A binder for this site on the thioredoxin-dependent peroxiredoxin from Acidisoma faces a mixed chemical surface. Helices and loops present aromatic and aliphatic side chains alongside charged ones. Covering nonpolar surface is generally favorable, but stripping water from a polar group costs energy unless a new partner takes its place.

The target sequence is: MKSLNAQLVAFKTSVFERADKETACALRGLETEYRAEAAMAKPLTIGERAPDFTLDGADGKRHQLANYAAQGPVFVLFFKGGWCPYSTLTLRAWEDIAPEVRRAGGSILAISPQKVSRAALVQENNGVSFPILSDSCNKVGDAFGVVSNVKQLTREILTKLGCDLTDENCSGDMRLPRAAEFLIGSDGVIRFAHVSPVHFERTEPRDGLAALRTLNAETMAPA

The starting binder is a nanobody (VHH): QWQLVESGGGLVQAGGSLRLSCTASGFFYDMNDFGWYRQTAGNEREWVAFIFFSGRTKYADSVKGRFTISRDNAKNTVYLQMNSLKPEDTAVYYCATRFWGIGTIDSWGQGTPVTVSS

The two are predicted to dock like this:
């Protein structure tokens, strides 16, 4: 596997090679729902001010966006949870380049609606060096415009796959964030934004890194 | 697709401990759920413990509090720590895997025998 998107497609292919006909049909329904929600989404875009937030992390500490932005540009990654293999592949791909992001003066914050205890498992299982933050009632996801409703059929499929959203997330909130990647400049303004149009597609982390380097070149002029 | 190799079985006295290992190879090995099953002669395989790729665990009532399943994704290995062993734990222990909770067990190991003497 070379690129993140190649790995996501390979994983999807492996799923359909193994699924029985009924399961495959249900999973295609999930893809259709995801695409329909993507078409209606109104996420924040380049040039808009990122909402500040303070969230509890898997490390037991509180993390504020403004504090990170004061030290350099910040990647904010939204993901569904550690129960999602596409999310897991994504976090690992960002970890592969995390040292280069740090050398370029940036930081990475990854946000899901999972409870803190579940976020801790995500960080441990994936060897992730950057903070995994708990947005358990989707307040930050809502502010970025990346949260979508989850239809009853989708919740039923997730339950069959061993994921009970009321156990993973804030009780009474059955919504999930779309996979999304934002680069926020030190001034708090969004400089890069990608909200995935399908569940098996993401920003390649190296394209994110290139955007960070471009931003740095534009703002690092001698005094 | 998957290759599973168990180790760590053997003879132990009642009240003793053993640690079973299952080394896995294959595409997306750390996206799979893993389980331990056991089988006595003439009986069906019995589920013992399960670990999701997310790290969550489940146990059969007969082993809760005595057995612990864990995984080390860096080593592609799943462990079963068996403490306070009883003669009724005597069985051939099998590692098994299921791709991301979809369908049934994809693959089984060849098994590792465990004998607990009274």
């Amino acid at each position: 596997m070379k690129s993140l998107n190649a790995q996501l497609v390979a994983f999807k292919t492996s799923v359909f090679e193994r699924a029985d006909k009924e399961t495959a049909c249900a999973l295609r329904g999930l893809e259709t729902e995801y695409r329909a929600e993507a078409a209606m989404a109104k996420p924040l875009t380049i040039g808009e001010r990122a909402p500040d937030f303070t969230l509890d992390g898997a490390d037991g500490k509180r993390h504020q966006l403004a504090n990170y932005a004061a030290q350099g540009p910040v990647f904010v990654l939204f993901f569904k949870g550690g129960w999602c293999p596409y999310s897991t592949l994504t976090l690992r791909a960002w970890e592969d380049i995390a040292p280069e992001v740090r050398r370029a003066g940036g930081s990475i914050l990854a946000i899901s609606p999972q409870k803190v205890s579940r976020a801790a498992l995500v960080q441990e299982n994936n060897g992730v060096s950057f903070p995994i933050l708990s947005d358990s009632c989707n307040k930050v996801g809502d502010a970025f415009g990346v949260v979508s409703n989850v239809k009853q059929l989708t919740r039923e499929i997730l339950t069959k796959l061993g994921c009970d959203l009321t156990d993973e997330n804030c009780s009474g909130d059955m919504r999930l964030p779309r996979a999304a990647e934002f680069l926020i400049g030190s001034d708090g303004v969004i400089r890069f934004a990608h909200v995935s149009p399908v569940h098996f597609e993401r920003t390649e982390p190296r394209d994110g890194l290139a955007a960070l380097r471009t931003l740095n070149a534009e703002t690092m002029a001698p005094a | 697709q998957w290759q599973l190799v168990e180790s760590g079985g053997g003879l132990v006295q009642a009240g003793g401990s053993l640690r079973l290992s299952c080394t896995a190879s294959g595409f997306f090995y750390d996206m799979n759920d893993f389980g331990w099953y056991r089988q006595t002669a003439g009986n069906e395989r019995e589920w013992v413990a399960f670990i999701f790729f997310s790290g969550r665990t489940k146990y059969a009532d007969s082993v809760k509090g005595r057995f612990t399943i864990s995984r080390d994704n860096a080593k592609n290995t799943v462990y079963l720590q068996m403490n306070s062993l009883k003669p009724e734990d005597t069985a051939v222990y099998y590692c098994a895997t299921r791709f991301w909770g979809i369908g049934t067990i994809d693959s089984w190991g060849q098994g590792t025998p465990v004998t607990v003497s009274s």

Residues are numbered sequentially along each chain, not by an antibody scheme. All structures and outcomes here are computed predictions, and no binding has been measured. Each mutant is made from the running best, initially the starting binder, and compared with it.

## Mutant 1: F53E

The binder's F53, in CDR2, rests against target W83, P85 and T88. Here F53E is predicted to lower binding sharply. The mutant has no reliable modelled pose, but a charged carboxylate is probably a poor substitute for a ring on this largely nonpolar patch. F53 stays.

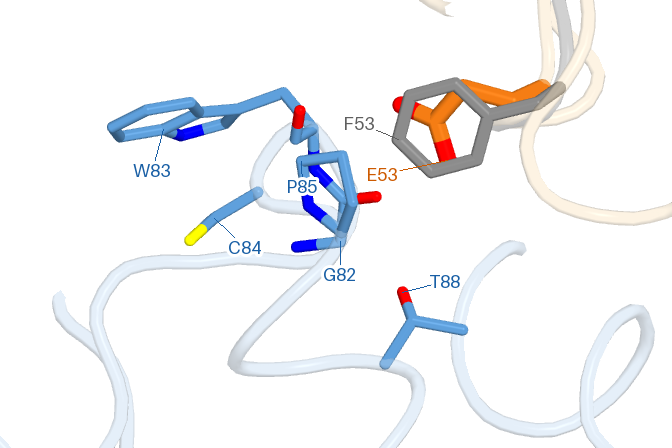
F53E laid onto the earlier design's pose, with the old side chain gray, the new one orange and target residues including W83, P85 and T88 blue. In every panel, a dashed line is a polar contact in that particular model; only those that persist from model to model count as bonds in the text.

## Mutant 2: F53Y

F53Y adds a hydroxyl to the ring that meets target W83, P85 and T88. If tested, it is expected to come out about level with the running best. Tyrosine still lies against W83 and P85 and now hydrogen bonds to T88. That bond may only repay the cost of dehydrating the hydroxyl, and the swap is not kept.

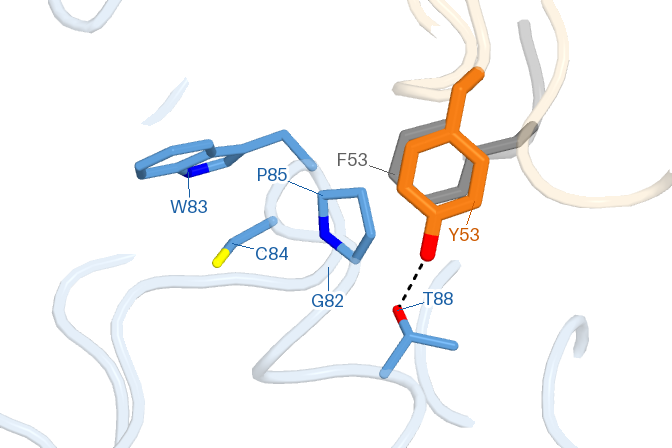
F53Y beside target W83, P85 and T88.

## Mutant 3: F53T

F53T replaces the same ring with a short, branched side chain. Predicted affinity for the target worsens. No dependable pose emerges, though threonine is probably too small to cover target W83 and P85. Taken together, these swaps suggest that the patch suits an aromatic ring, and F53 remains.

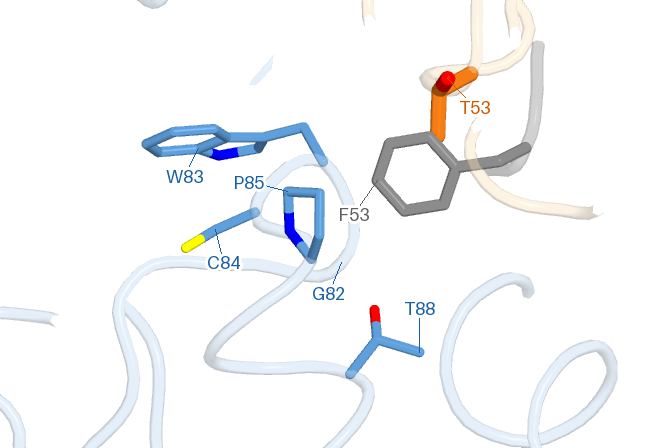
F53T beside target W83, P85 and T88.

## Mutant 4: R56T

The binder's R56, in CDR2, forms salt bridges with target D167 and E168 but also presses against the like-charged target R118. With R56T, the binder is predicted to hold the target about as firmly. Threonine gives up the salt bridges and hydrogen bonds to R118, so lost attraction and relieved repulsion may cancel. R56 is retained.

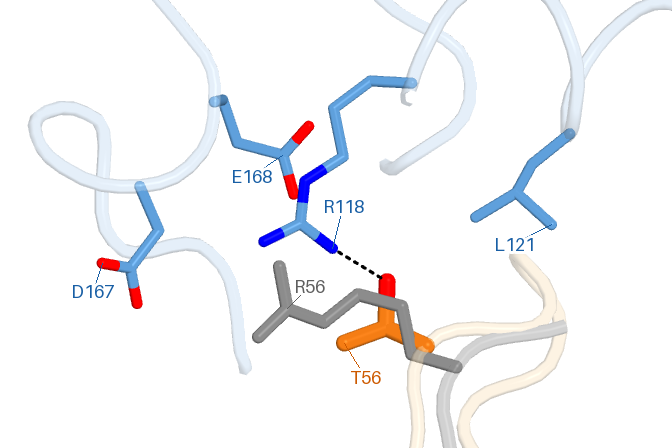
R56T with target R118, D167 and E168.

## Mutant 5: D30Q

In CDR1, the binder's D30 lies against target R92 and forms a salt bridge with it. Following D30Q, the modelled complex is about equally stable. Glutamine still touches R92 without the charge pairing, which suggests that this bridge contributes little, as is common where water competes. D30 stays.

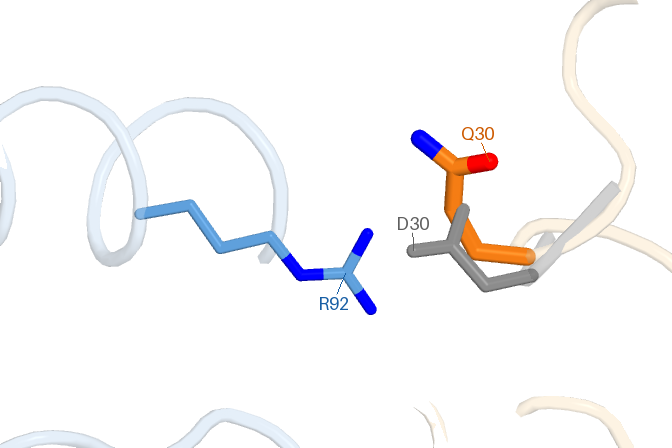
D30Q next to target R92.

## Mutant 6: M31F+I102E

The binder's M31, in CDR1, contacts target F11, P85 and L89, while its I102, in CDR3, touches target A19. Here M31F+I102E raises predicted binding. F31 keeps the partners of methionine and adds target T88, and E102 lies against target R18. A rigid ring may fill the nonpolar patch better, and glutamate may suit the nearby positive charge, but neither swap can be credited alone. Both enter the running best.

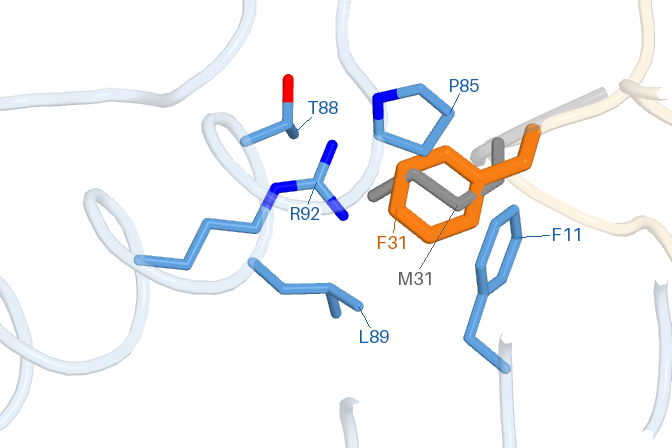
M31F among target F11, P85, T88 and L89.

## Mutant 7: F99T

F99T alters a CDR3 residue that lies along a target helix, touching F11, S14, V15 and R18. In a test, this mutant would be expected to fall behind the running best. Threonine reaches only R18, so the likely cost is leaving the nonpolar face of the helix uncovered. The swap is dropped.

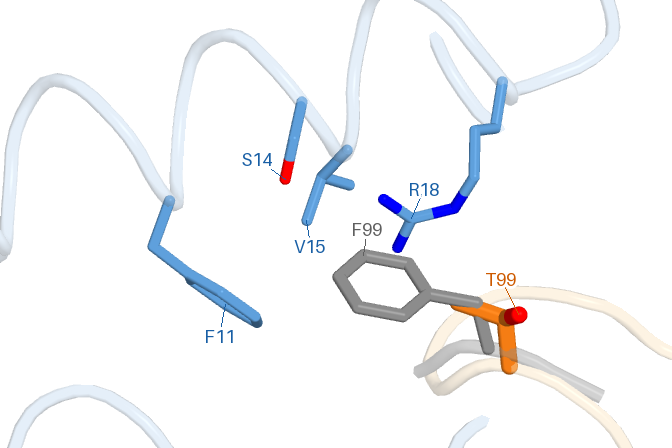
F99T with target F11, S14, V15 and R18.

## Mutant 8: F99L

F99L puts leucine in place of the ring on that same helix. Computed affinity for the target improves. L99 contacts target S14, V15 and R18, while the binder's F28 now meets target F11. In CDR2, S54 trades its hydrogen bond with target N125 for one to the backbone of target G162 and touches target W83, and the binder's R56 parts from target R118.

Leucine plausibly supplies nonpolar bulk that threonine lacks, while letting the binder settle differently than phenylalanine allows. L99 is carried forward.

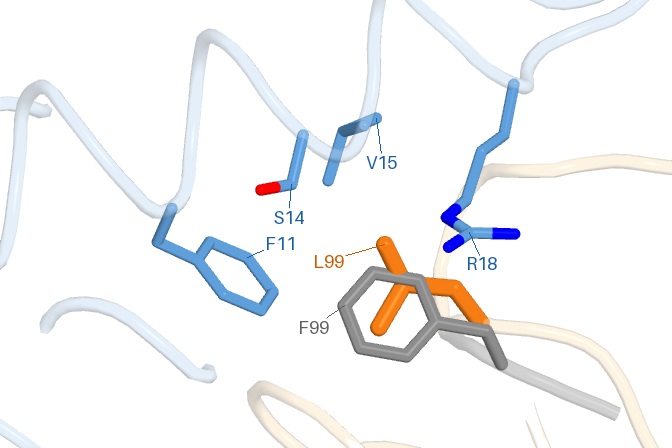
F99L with target F11, S14, V15 and R18.

## Mutant 9: G101S

The binder's G101, in CDR3, only grazes target V15, A19, T23, L27 and L161. With G101S, the binder is predicted to hold the target far less firmly. Serine contacts L27, but the binder's W100 loses that contact, and its E102 loses a backbone hydrogen bond to target D20. Even a small side chain may crowd the loop or disfavor a bend that glycine permits. G101 stays.

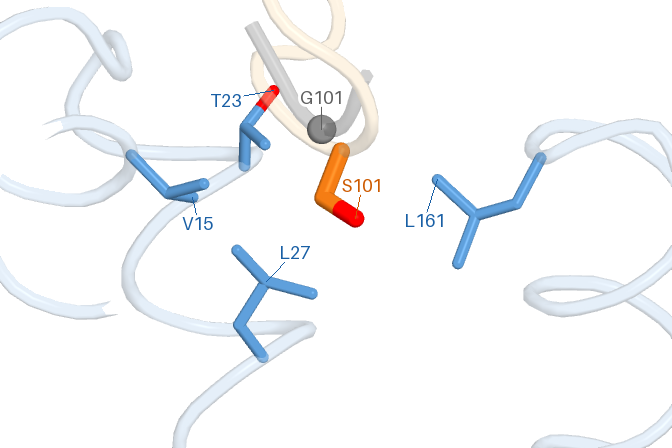
G101S among target V15, T23, L27 and L161.

## Mutant 10: W100I+E102Q

In CDR3, W100 spans target F11, V15, L27, P85, Y86 and L161, while E102 touches target R18 and bonds backbone to backbone with target D20. Following W100I+E102Q, the complex is predicted to be much less stable. I100 reaches only F11 and P85, and Q102 stays against R18 but lacks the bond to D20. Losing the broad indole ring is a likely cause, although the two swaps cannot be separated here. Neither is kept.

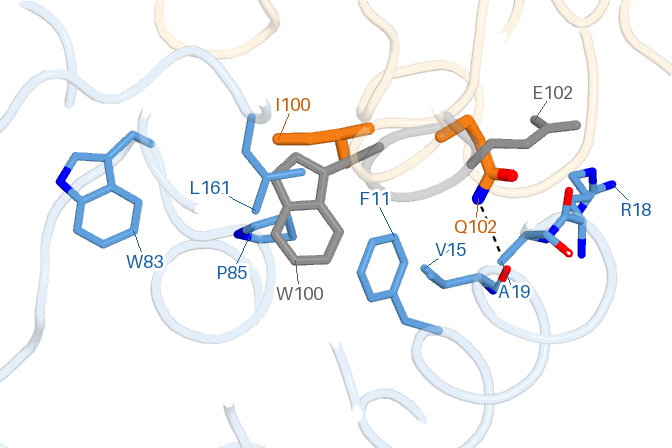
W100I+E102Q with target F11, V15, R18, P85 and L161.

## Mutant 11: F53Y

F53Y now enters a binder carrying F31, L99 and E102, in which F53 still meets target W83, P85 and T88. Here the swap keeps predicted binding roughly steady. Tyrosine preserves the ring contacts and hydrogen bonds to target T88 and the backbone of target G82, while the binder's W100 loses touch with target L27. Again the ring seems to matter more than the hydroxyl, and F53 remains.

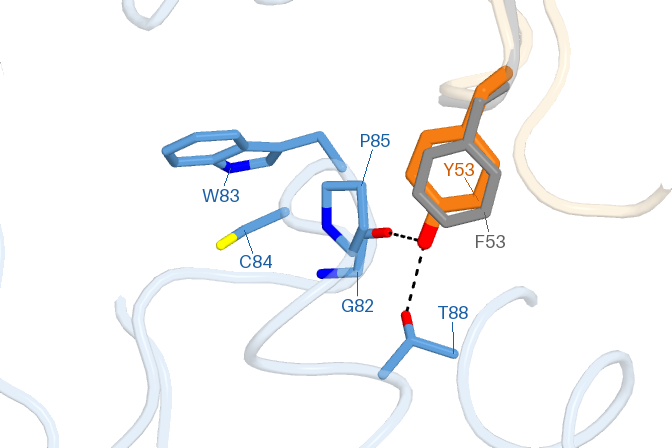
F53Y beside target G82, W83, P85 and T88.

## Mutant 12: G101K

G101K places a long, charged side chain where the binder's glycine skims target V15, A19, T23, L27 and L161. If tested, it is expected to finish far behind the running best. The mutant cannot be placed reliably on the target. As with serine, lack of room or a strained backbone is a plausible cause, perhaps compounded by burying a charge. Glycine is retained.

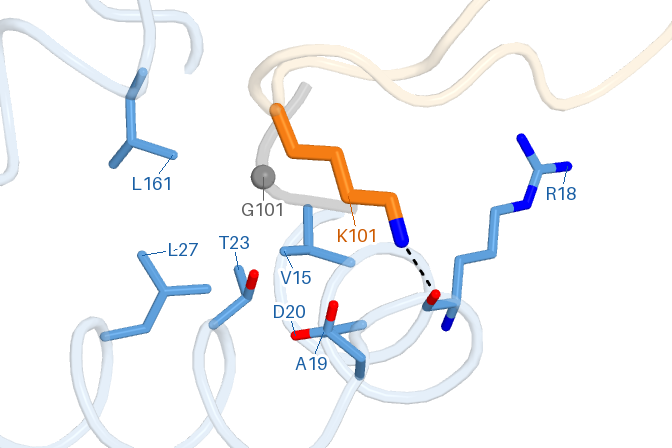
G101K among target V15, A19, T23, L27 and L161.

## Mutant 13: R98K

R98K keeps the positive charge of a CDR3 residue that only brushes target K160. Predicted affinity declines. Lysine makes no persistent target contact, and the binder loses its hydrogen bonds from S54 to target G162 and from E102 to target D20, along with the contact from W100 to target L27. Arginine's own slight contact does not explain this, though it may help to shape the loop. R98 stays.

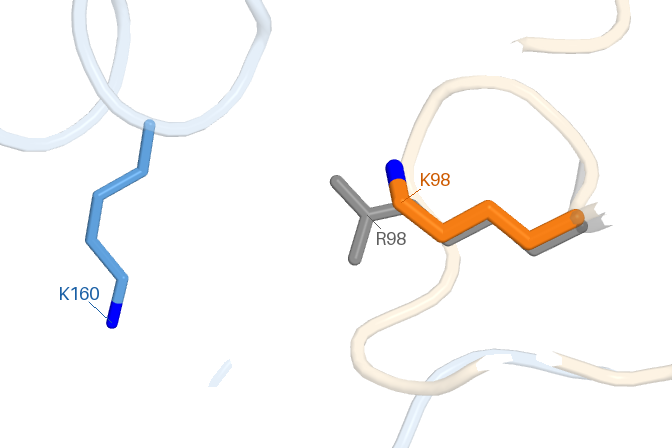
R98K near target K160.

## Mutant 14: W100M

This swap changes only the binder's W100, which contacts target F11, V15, L27, P85, Y86 and L161. With W100M, the binder is expected to grip the target much more weakly. There is no trustworthy pose to inspect, but a slim, flexible chain probably cannot fill the space of an indole. This agrees with the isoleucine mutant in suggesting that nonpolar character alone is insufficient. W100 is kept.

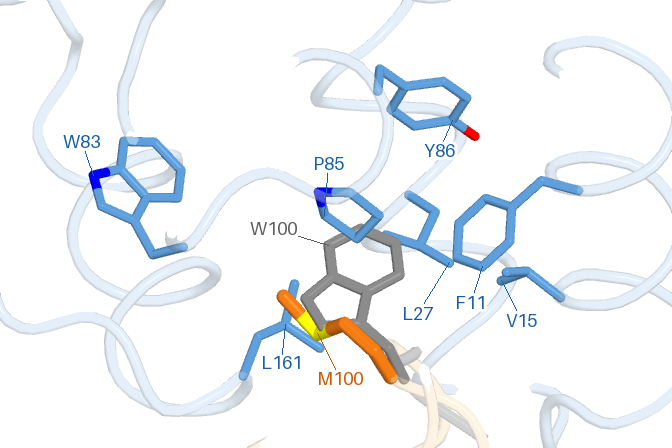
W100M among target F11, V15, L27, P85, Y86 and L161.

## Mutant 15: G103Y

The binder's G103, in CDR3, makes glancing contact with target D20 and T23. Following G103Y, the modelled complex is less stable. Tyrosine reaches target T23, K160 and L161, but the binder's F52 loses L161, and its S54 loses target W83 and G162. The new ring appears to gain its contacts by displacing CDR2, and it is not carried forward.

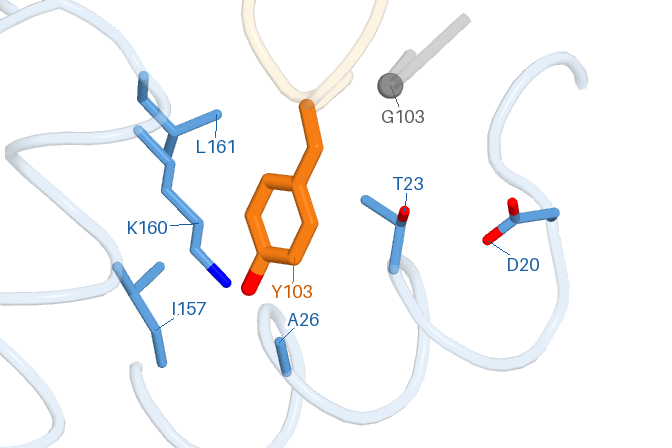
G103Y with target D20, T23, K160 and L161.

## Mutant 16: Y29S

The binder's Y29, in CDR1, has no lasting contact with the target. Here Y29S is predicted to raise binding. Serine has no lasting contact either, so the contacts do not explain the gain, though an effect on the shape of CDR1 is possible. S29 joins the running best.

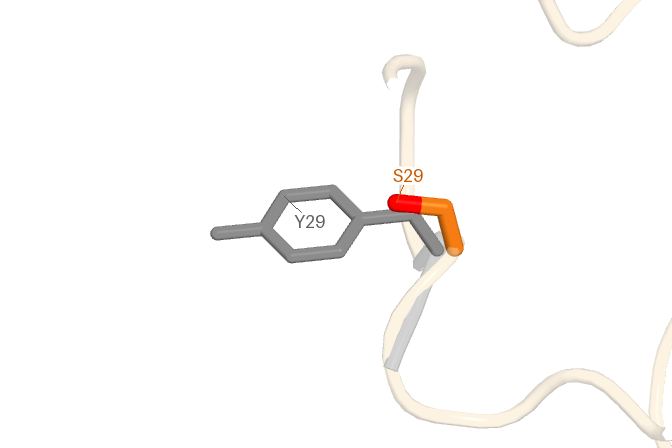
Y29S, with no target residue close enough to be drawn.

## What the target favors

The best design overall carries Y29S+M31F+F99L+I102E and is predicted to bind far better than the start, with a confidently modelled interface.

Its sequence is: QWQLVESGGGLVQAGGSLRLSCTASGFFSDFNDFGWYRQTAGNEREWVAFIFFSGRTKYADSVKGRFTISRDNAKNTVYLQMNSLKPEDTAVYYCATRLWGEGTIDSWGQGTPVTVSS

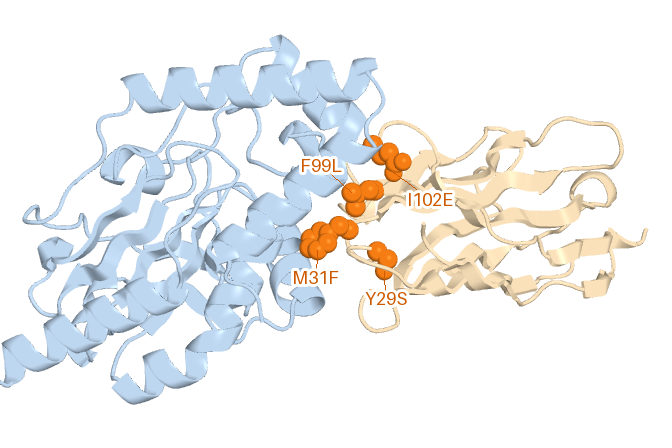
The final complex, with the target pale blue, the binder pale orange and the side chains that differ from the start as orange spheres.

The predictions favor a closely fitted nonpolar core. They call for tryptophan at binder position 100, reaching from target F11 and V15 across to P85 and L161, and for phenylalanine or tyrosine at 53, against target W83 and P85. At binder position 99, leucine suits the target helix better than either phenylalanine or threonine. The binder's F31 and E102 are favored as a pair, one on the nonpolar patch and the other beside target R18.

Residues with little direct contact also count: the predictions prefer glycine at binder positions 101 and 103, arginine over lysine at 98, and serine over tyrosine at 29. The salt bridges of the binder's D30 and R56 each appear dispensable. What the predictions disfavor is a small or charged residue at 53, a smaller one at 100, and added bulk at the CDR3 glycines, even when that bulk makes new contacts.